User: The target is the damage-inducible protein CinA from Alphaproteobacteria, possibly only one domain of it. The binder is a 67-residue minibinder. I have these two sequences.
Target sequence: MKAEELLLLARAHGFHLATAESCTGGMVGASITKIPGSSDVYLGGFVTYSNKAKETLLSVPSSCLEMHGAVSQQTALAMAAGCSASFDDCLAVSITGVAGPGGGTAAKPVGLVYIATAMGMTHEVKRFLFSGGRDEVRQQACEQALASLGRHILAHL
Starting binder: NLFEKTARKKLETEDVHIEAIGTLDEDGKINFSAELDKKSEDAEELSDEEIIELNKELDEYFKEKLQ

This is the structural model for those sequences.
């Protein structure tokens, strides 16, 4: 789903959007705000590139990061929940993963990305493996984050 | 878009469903994305070795399928 389509869908059904980004570095928010008039549905976002930023800005529990790492289903859900709560339970998307070329581990290889959405008690998390180099992984993660927001809206009409 | 070519591949292991989508863009570049879904809450995720092998398998598949 492209950003224009997402904004039309959110506007039509009264959703407000926020983003919590790590490996995408603000690209999701940038792709949304590139569209004129996006401010009527897009509230803002966080770029929580460090574990400390995830803890401080999104209230991700330190125990979650210690037990599961930054690239995990649990951390993605906590990031999305913290983002949603920061904007009065808006629909939030979170993205955490390994874009490469380094930074992969045995358990968390390059191209592994978790994307979660949350609004109040409703939530979803998906695990993805993306091909390509750093730029391609980041771009595919951005596109999938927009699709995940659209999927959450369509599931909760 | 009429200029973008896509293909799909479904795979599974004992514990994981895999849905992959490959794309060929106008510049001849092939990329894929794979969604990895555990079959149950108690199922094991793919190991690192399995993810590396999956990446190679999908890369080969989509290069053949889309070219």
């Amino acid at each position: 789903m492209k950003a224009e389509e997402l904004l039309l869908l959110a506007r039509a059904h009264g959703f407000h959007l926020a983003t919590a980004e790590s490996c995408t570095g603000g690209m999701v928010g940038a792709s949304i705000t590139k569209i004129p008039g996006s401010s009527d549905v897009y509230l803002g976002g966080f770029v929580t590139y460090s574990n400390k930023a995830k803890e401080t800005l999104l209230s991700v529990p330190s125990s979650c990061l210690e037990m599961h790492g930054a690239v995990s289903q649990q951390t993605a859900l906590a990031m999305a929940a913290g983002c949603s709560a920061s904007f009065d339970d808006c629909l939030a998307v979170s993205i955490t993963g390994v874009a490469g070329p380094g930074g992969g581990t045995a358990a968390k290889p390059v191209g592994l990305v978790y994307i979660a959405t949350a609004m109040g008690m409703t939530h979803e998390v998906k695990r993805f493996l993306f091909s390509g180099g750093r730029d391609e992984v980041r771009q595919q993660a951005c596109e999938q984050a927009l699709a995940s927001l659209g999927r959450h809206i369509l599931a909760h009409l | 878009n009429l200029f973008e070519k896509t293909a799909r591949k479904k795979l599974e292991t004992e514990d994981v469903h895999i849905e992959a989508i490959g794309t060929l863009d106008e510049d001849g570049k092939i990329n894929f994305s794979a969604e990895l879904d555990k079959k149950s809450e108690d199922a094991e995720e793919l190991s690192d070795e399995e993810i590396i092998e999956l990446n190679k398998e999908l890369d080969e598949y989509f290069k053949e399928k889309l070219q």
Where does the binder sit, and how firmly is any of this known?

Expert: The site centres on a target strand, Lys126 to Phe130, and the loop that follows it at Ser131 and Gly132. Beside it lie the target's Ala107 to Val110 loop and a helix carrying Glu136, Gln140 and Gln144. The binder lays its third strand, residues 29 to 36, along the target strand, pairing backbone to backbone. Its first helix, from Asp48 onward, covers the target's Pro109 and Leu129. Charge pairs frame the contact: binder Lys29 with target Glu136, binder Glu35 with target Lys126, and binder Glu45 with target Arg127. The structures and the effects on binding are all computed, plausible estimates rather than measurements.

User: Start with a double mutant, Phe32Thr with Ile51Glu. Does it enhance predicted binding?

Expert: No, it is predicted to reduce binding by a wide margin, so the starting design remains the incumbent. Binder Phe32 packs on the target's Ser131 and hydrogen-bonds to it through its backbone, while Ile51 packs on target Pro109 and Leu129. The mutant has no reliable predicted placement, so its new contacts can't be read. A likely reason is the loss of nonpolar surface at both positions, but the pair can't be separated.

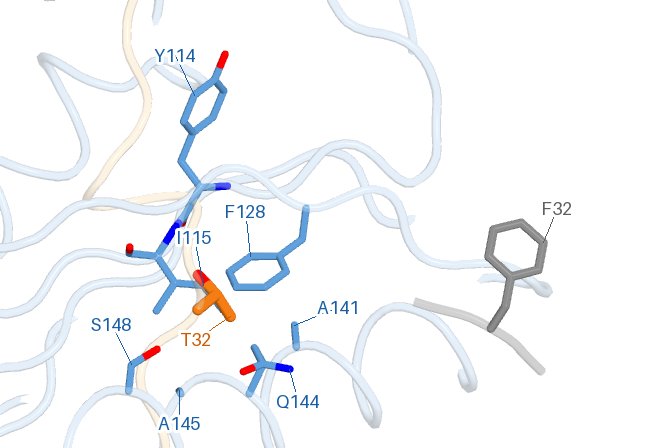
Phe32Thr laid onto the earlier design's pose, with the old side chain gray, the new one orange and target residues including Phe128, Gln144 and Tyr114 blue. Each close-up shows one of several predicted models, with close polar atoms joined by dashes; the text follows the consensus of the predictions, so the two can differ.

User: Briefly: Ala34Gly, Asp48Glu, Ile51Tyr and Leu54Gln together, and predicted binding?

Expert: Impairs it, by a large predicted margin, and the incumbent stands. In the incumbent, binder Ala34 pairs through its backbone with target Leu129, Asp48 packs on target Ala107, Ile51 on Pro109 and Leu129, and Leu54 on Leu129. With four substitutions and no trustworthy pose, blame can't be assigned. Leu54Gln does put a polar group against a nonpolar target residue, which may contribute.

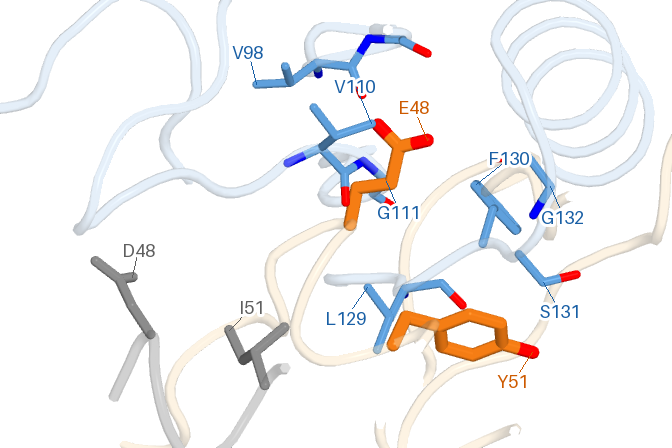
Ile51Tyr and Asp48Glu laid onto the earlier design's pose, near target Val110, Leu129 and Phe130.

User: Choose one label for Asn31His, Glu35Trp, Leu46Glu and Asp48Phe combined: beneficial, detrimental or neutral.

Expert: Detrimental, strongly so in the prediction; the incumbent is unchanged. Binder Asn31 hydrogen-bonds to target Ser131, and Glu35 forms a salt bridge with target Lys126 while packing on Phe128. Asp48 packs on target Ala107, and Leu46 only grazes Arg127. The mutant's pose is too uncertain to interpret. Glu35Trp removes the charge that pairs with Lys126, a plausible cost, though any of the four could matter.

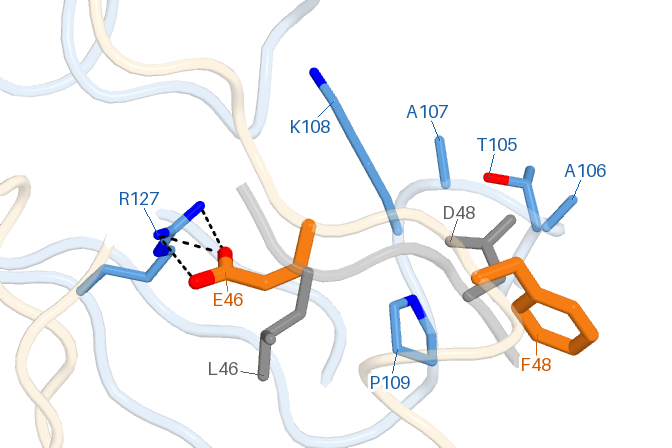
Asp48Phe and Leu46Glu beside target Ala107, Pro109 and Arg127.

User: Does the Ser33Met, Leu54Asn mutant enhance predicted binding?

Expert: No, it is predicted to bind far less well, and the incumbent stays. Binder Ser33 packs on target Phe130, and Leu54 on target Leu129. No dependable pose emerges for the mutant. Asparagine is polar where leucine met a nonpolar neighbour, so Leu54Asn is a reasonable suspect, but this pair alone can't settle which substitution does the harm.

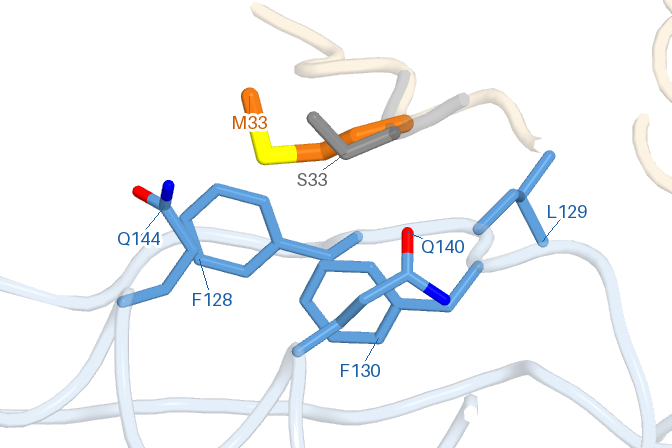
Ser33Met beside target Phe128, Phe130 and Gln144.

User: Briefly: Ser40Asn with Asn55Arg, and predicted binding?

Expert: Improves it, by a clear predicted margin. Both substitutions carry forward into a new incumbent. Binder Asn55 packs on target Leu129; Arg55 keeps that contact and adds a side-chain hydrogen bond to the backbone of target Val110. Residue 40 has no steady target contact before or after. The longer, hydrogen-bonding arginine is therefore the likelier source of the gain, though the two aren't tested apart.

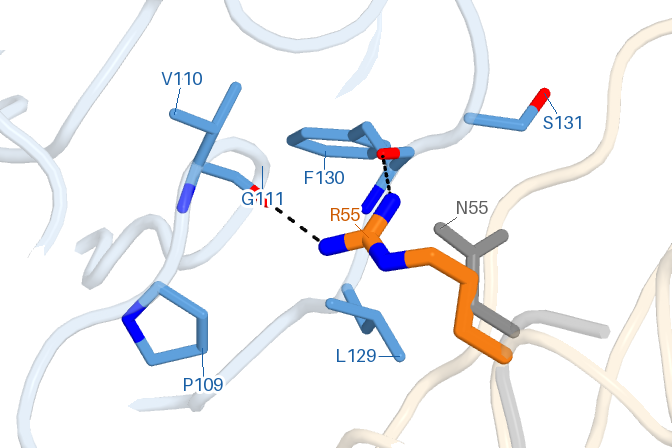
Asn55Arg beside target Val110, Leu129 and Ser131.

User: Choose one label for Ser33Met alone, on that incumbent: beneficial, detrimental or neutral.

Expert: Beneficial, with a large predicted gain, so Met33 joins Asn40 and Arg55 in the incumbent. Binder Ser33 touches only target Phe130, whereas Met33 packs on Phe128, Phe130 and Gln144. Its larger nonpolar side chain probably suits the two aromatic residues. Around it, Ile51 gains packing on target Leu112 and Ile52 gains packing on Pro109. The result also deepens suspicion of Leu54Asn in the earlier pair, though the background has changed since.

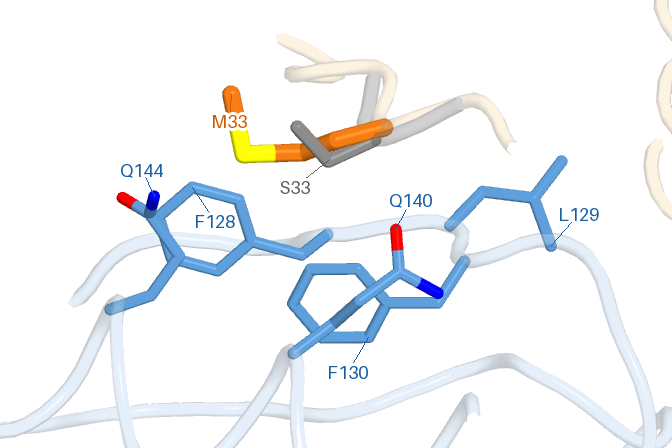
Ser33Met beside target Phe128, Phe130 and Gln144.

User: Does the mutant with Val16Thr, His17Asn, Asp37Glu and Lys38Pro enhance predicted binding?

Expert: Yes, it is predicted to enhance binding by a clear margin, and all four substitutions carry forward. The contacts don't explain why. None of the four original side chains holds a steady contact with the target, and afterwards only Thr16 does anything there, lightly touching Arg127. The benefit may lie within the binder itself, but that is a guess, and no single substitution earns the credit.

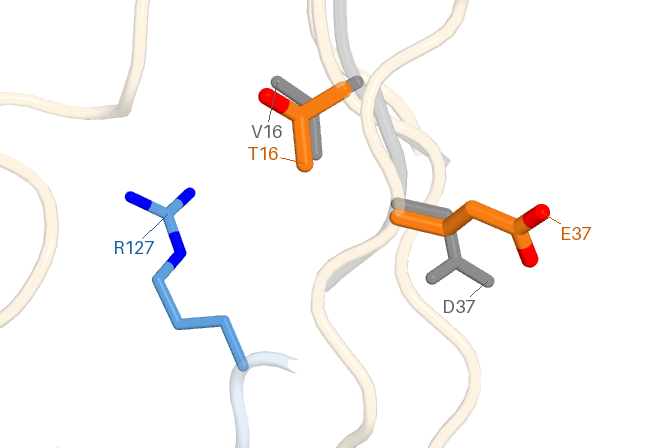
Asp37Glu and Val16Thr near target Arg127.

User: Briefly: Glu45Tyr with Leu54Gly, and predicted binding?

Expert: Impairs it, and the predicted loss is large; the incumbent holds. Binder Glu45 has a salt bridge with target Arg127 and a hydrogen bond to target Tyr114. Tyr45 makes only slight contact with Ala107 and Tyr114. Gly54 loses Leu54's packing on target Leu129, and Ile51 loses its own contact there too. Missing charge and missing nonpolar bulk are both plausible causes, and the pair doesn't separate them.

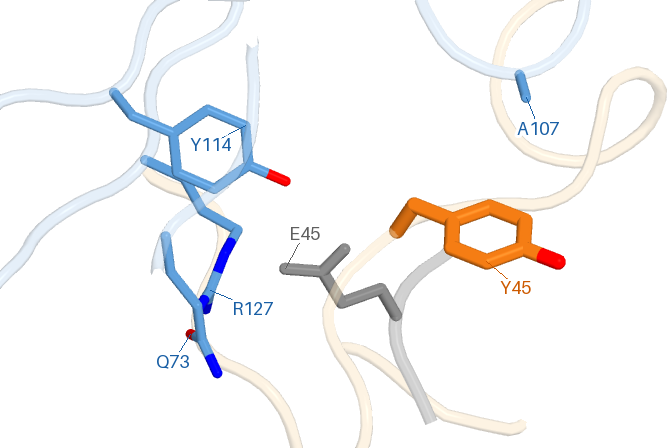
Glu45Tyr beside target Tyr114, Arg127 and Ala107.

User: Choose one label for Ile51Met: beneficial, detrimental or neutral.

Expert: Detrimental, by a large predicted margin, so Ile51 stays in the incumbent. Binder Ile51 packs on target Pro109 and Leu129; Met51 keeps Pro109 but loses Leu129. Elsewhere, Lys29 stops packing on target Glu136 and Glu45 stops packing on Arg127. Both side chains are nonpolar, so greasiness alone seems insufficient here, and the shape of isoleucine probably matters.

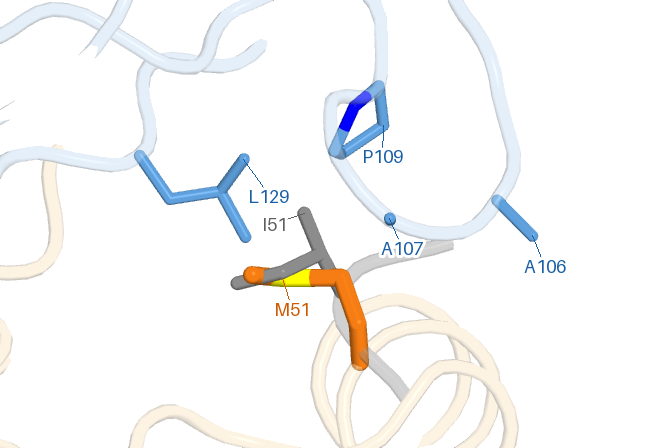
Ile51Met beside target Pro109, Leu129 and Ala107.

User: Does the Leu46Phe mutant enhance predicted binding?

Expert: No, it is predicted to weaken binding greatly, and the incumbent is kept. Residue 46 itself changes little, grazing target Arg127 either way. The losses are next door: binder Glu45 no longer packs on Arg127, and Asp48 and Ile52 no longer pack on Pro109. The bulkier aromatic ring may disturb these neighbours.

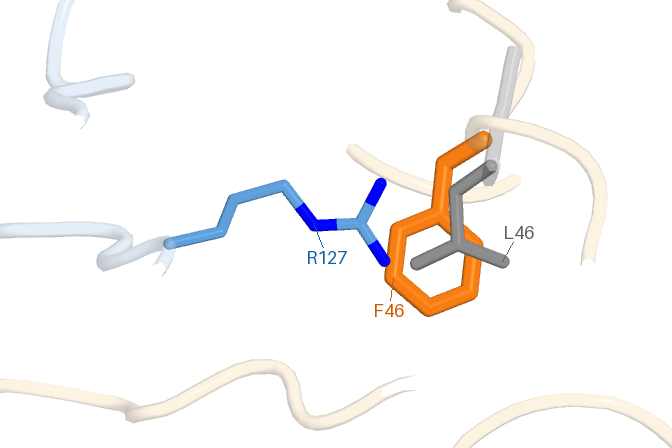
Leu46Phe near target Arg127.

User: Briefly: Lys29Met with Leu36Asn, and predicted binding?

Expert: Impairs it, again by a large predicted margin, leaving the incumbent as it was. Binder Lys29 forms a salt bridge with target Glu136. Leu36 packs on target Arg127 and pairs with it backbone to backbone. The mutant gives no pose worth reading. Methionine can't replace lysine's charge, which may be part of the cost, but Leu36Asn could be equally responsible.

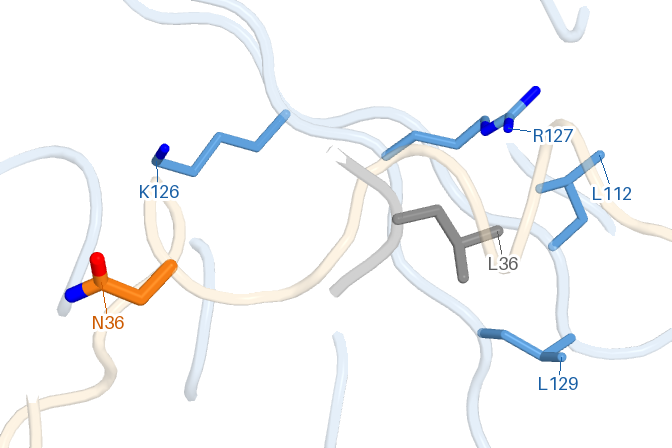
Leu36Asn laid onto the earlier design's pose, near target Arg127, Leu129 and Leu112.

User: Choose one label for Asn31Tyr, Phe32Val, Ala34Glu and Leu46Trp combined: beneficial, detrimental or neutral.

Expert: Detrimental, with a large predicted loss; the incumbent stays. Its Asn31 hydrogen-bonds to target Ser131, Phe32 now packs on Leu129, Phe130 and Ser131, and Ala34 pairs through its backbone with Leu129. The combined mutant can't be placed with confidence. Phe32Val trades an aromatic ring for a much smaller group, one possible cause among four.

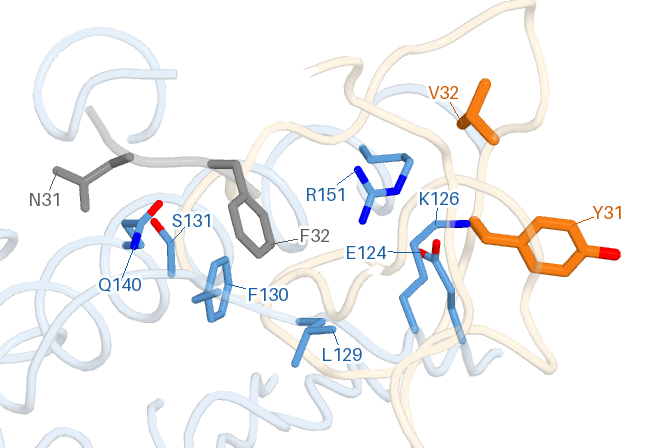
Phe32Val and Asn31Tyr laid onto the earlier design's pose, near target Leu129, Phe130 and Ser131.

User: Does Phe32Ile, on its own, enhance predicted binding?

Expert: No, it is predicted to reduce binding substantially, so Phe32 remains. Ile32 keeps the backbone hydrogen bonds to target Ser131 and still packs there, but loses Phe32's packing on Leu129 and Phe130. Binder Asn31 and Glu45 also lose their hydrogen bonds to target Ser131 and Tyr114. The aromatic ring's size appears to matter, as a nonpolar replacement doesn't suffice.

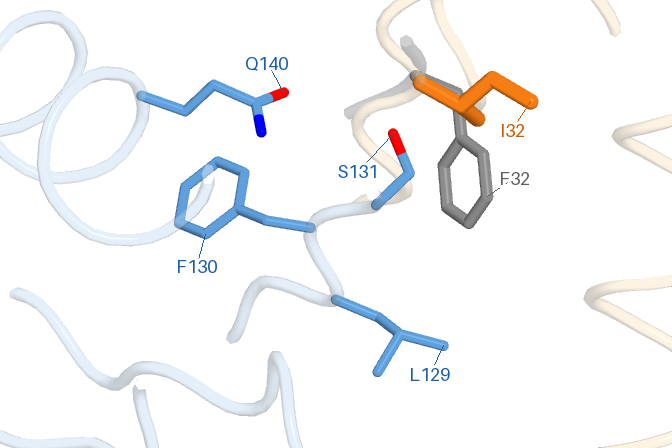
Phe32Ile beside target Leu129, Phe130 and Ser131.

User: Briefly: Ala34Gln with Leu46Val, and predicted binding?

Expert: Impairs it, by a wide predicted margin, and the incumbent is retained. Binder Ala34 meets target Leu129 through its backbone, and Leu46 only brushes Arg127. With no firm pose for the mutant, the contacts don't explain the result. Glutamine's extra bulk may be unwelcome in the paired strand, but Leu46Val is also present.

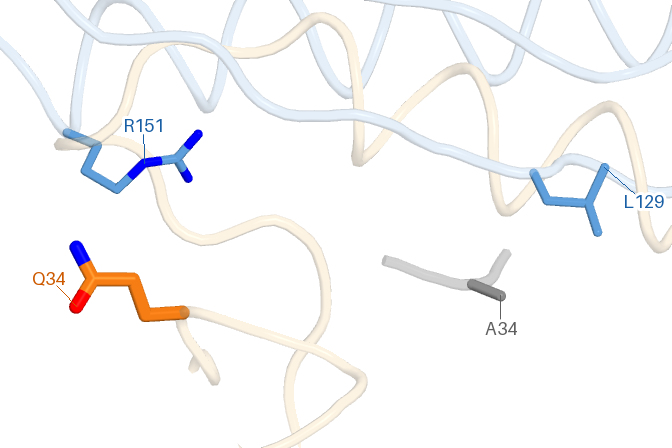
Ala34Gln laid onto the earlier design's pose, near target Leu129 and Arg151.

User: Choose one label for Leu36Asp: beneficial, detrimental or neutral.

Expert: Detrimental, and heavily so in the prediction; the incumbent keeps Leu36. That leucine packs on target Arg127 and shares a backbone pairing with it. Aspartate might look attractive beside a positive charge, yet no confident pose is predicted. The position probably depends on leucine's nonpolar bulk more than on an added charge.

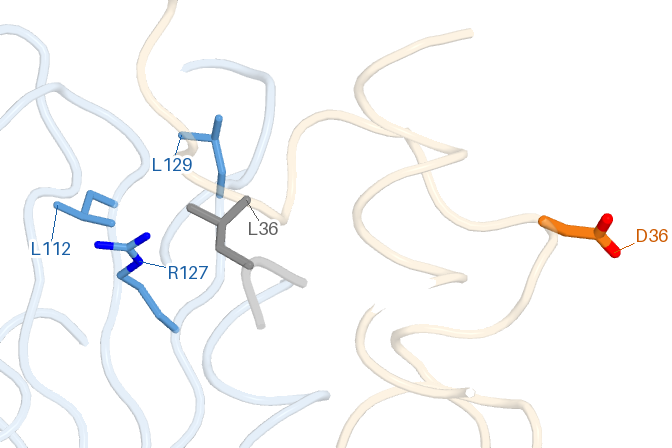
Leu36Asp laid onto the earlier design's pose, near target Arg127, Leu129 and Leu112.

User: Does the mutant with Lys5Ile, Thr16Tyr, Lys29Arg and Leu36Phe enhance predicted binding?

Expert: No, a large reduction is predicted, and the incumbent is unchanged. Lys5 has no steady target contact, Thr16 skims target Arg127, Lys29 pairs with Glu136, and Leu36 packs on Arg127. The mutant's placement is unreliable. Arginine keeps lysine's charge, so charge loss can't be the explanation; added bulk at 16 and 36 is one possibility, unproven in this mixture.

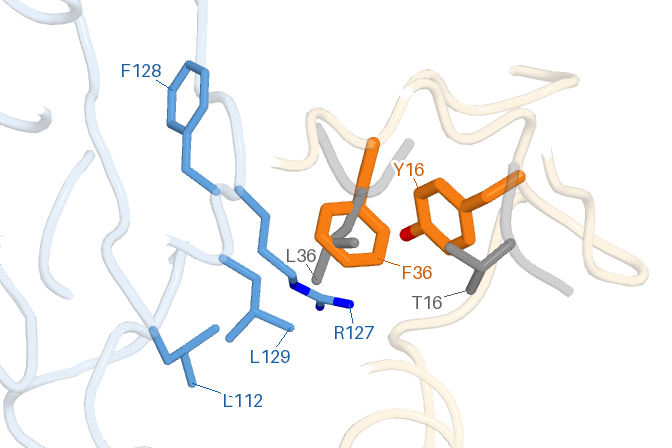
Leu36Phe and Thr16Tyr near target Arg127, Phe128 and Leu129.

User: Which design is best overall?

Expert: The incumbent carrying Val16Thr, His17Asn, Ser33Met, Asp37Glu, Lys38Pro, Ser40Asn and Asn55Arg. It is predicted to bind far better than the start, with a confident computed interface. In it, Arg55 also hydrogen-bonds to the backbones of target Phe130 and Gly132.
Final binder: NLFEKTARKKLETEDTNIEAIGTLDEDGKINFMAELEPKNEDAEELSDEEIIELRKELDEYFKEKLQ

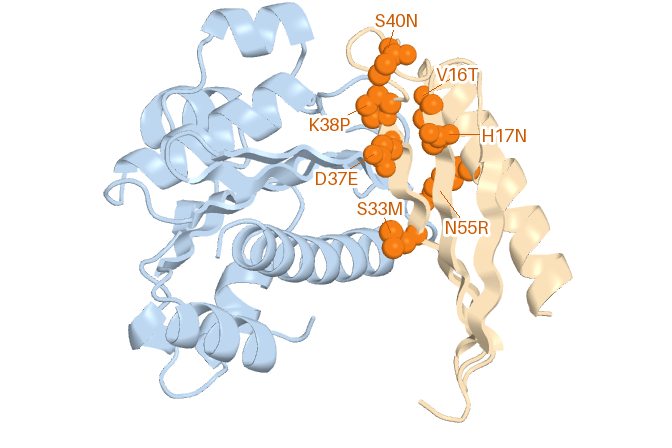
The whole final complex, target pale blue and binder pale orange, with the side chains that differ from the start as orange spheres.

User: So what does this target want from a binder?

Expert: The predictions favor a strand paired along target residues 127 to 131, with nonpolar side chains at chosen points. Position 33 wants a long nonpolar group against Phe128 and Phe130, and methionine serves well. Position 32 wants phenylalanine; isoleucine alone fails. Position 36 favors leucine, and aspartate alone fails despite nearby Arg127. On the helix, position 51 wants isoleucine rather than methionine. Leucine looks best at 54, though its polar and glycine replacements were always tested in company. Position 55 favors arginine reaching the target's backbone, with slight doubt because Ser40Asn came with it.

Keeping Lys29, Glu35 and Glu45 opposite Glu136, Lys126 and Arg127 is sensible, as is keeping Asn31 near Ser131 and a small alanine at 34, but the evidence there comes only from combined substitutions. Avoid phenylalanine at 46, where the direct contact is slight yet the predicted penalty is large.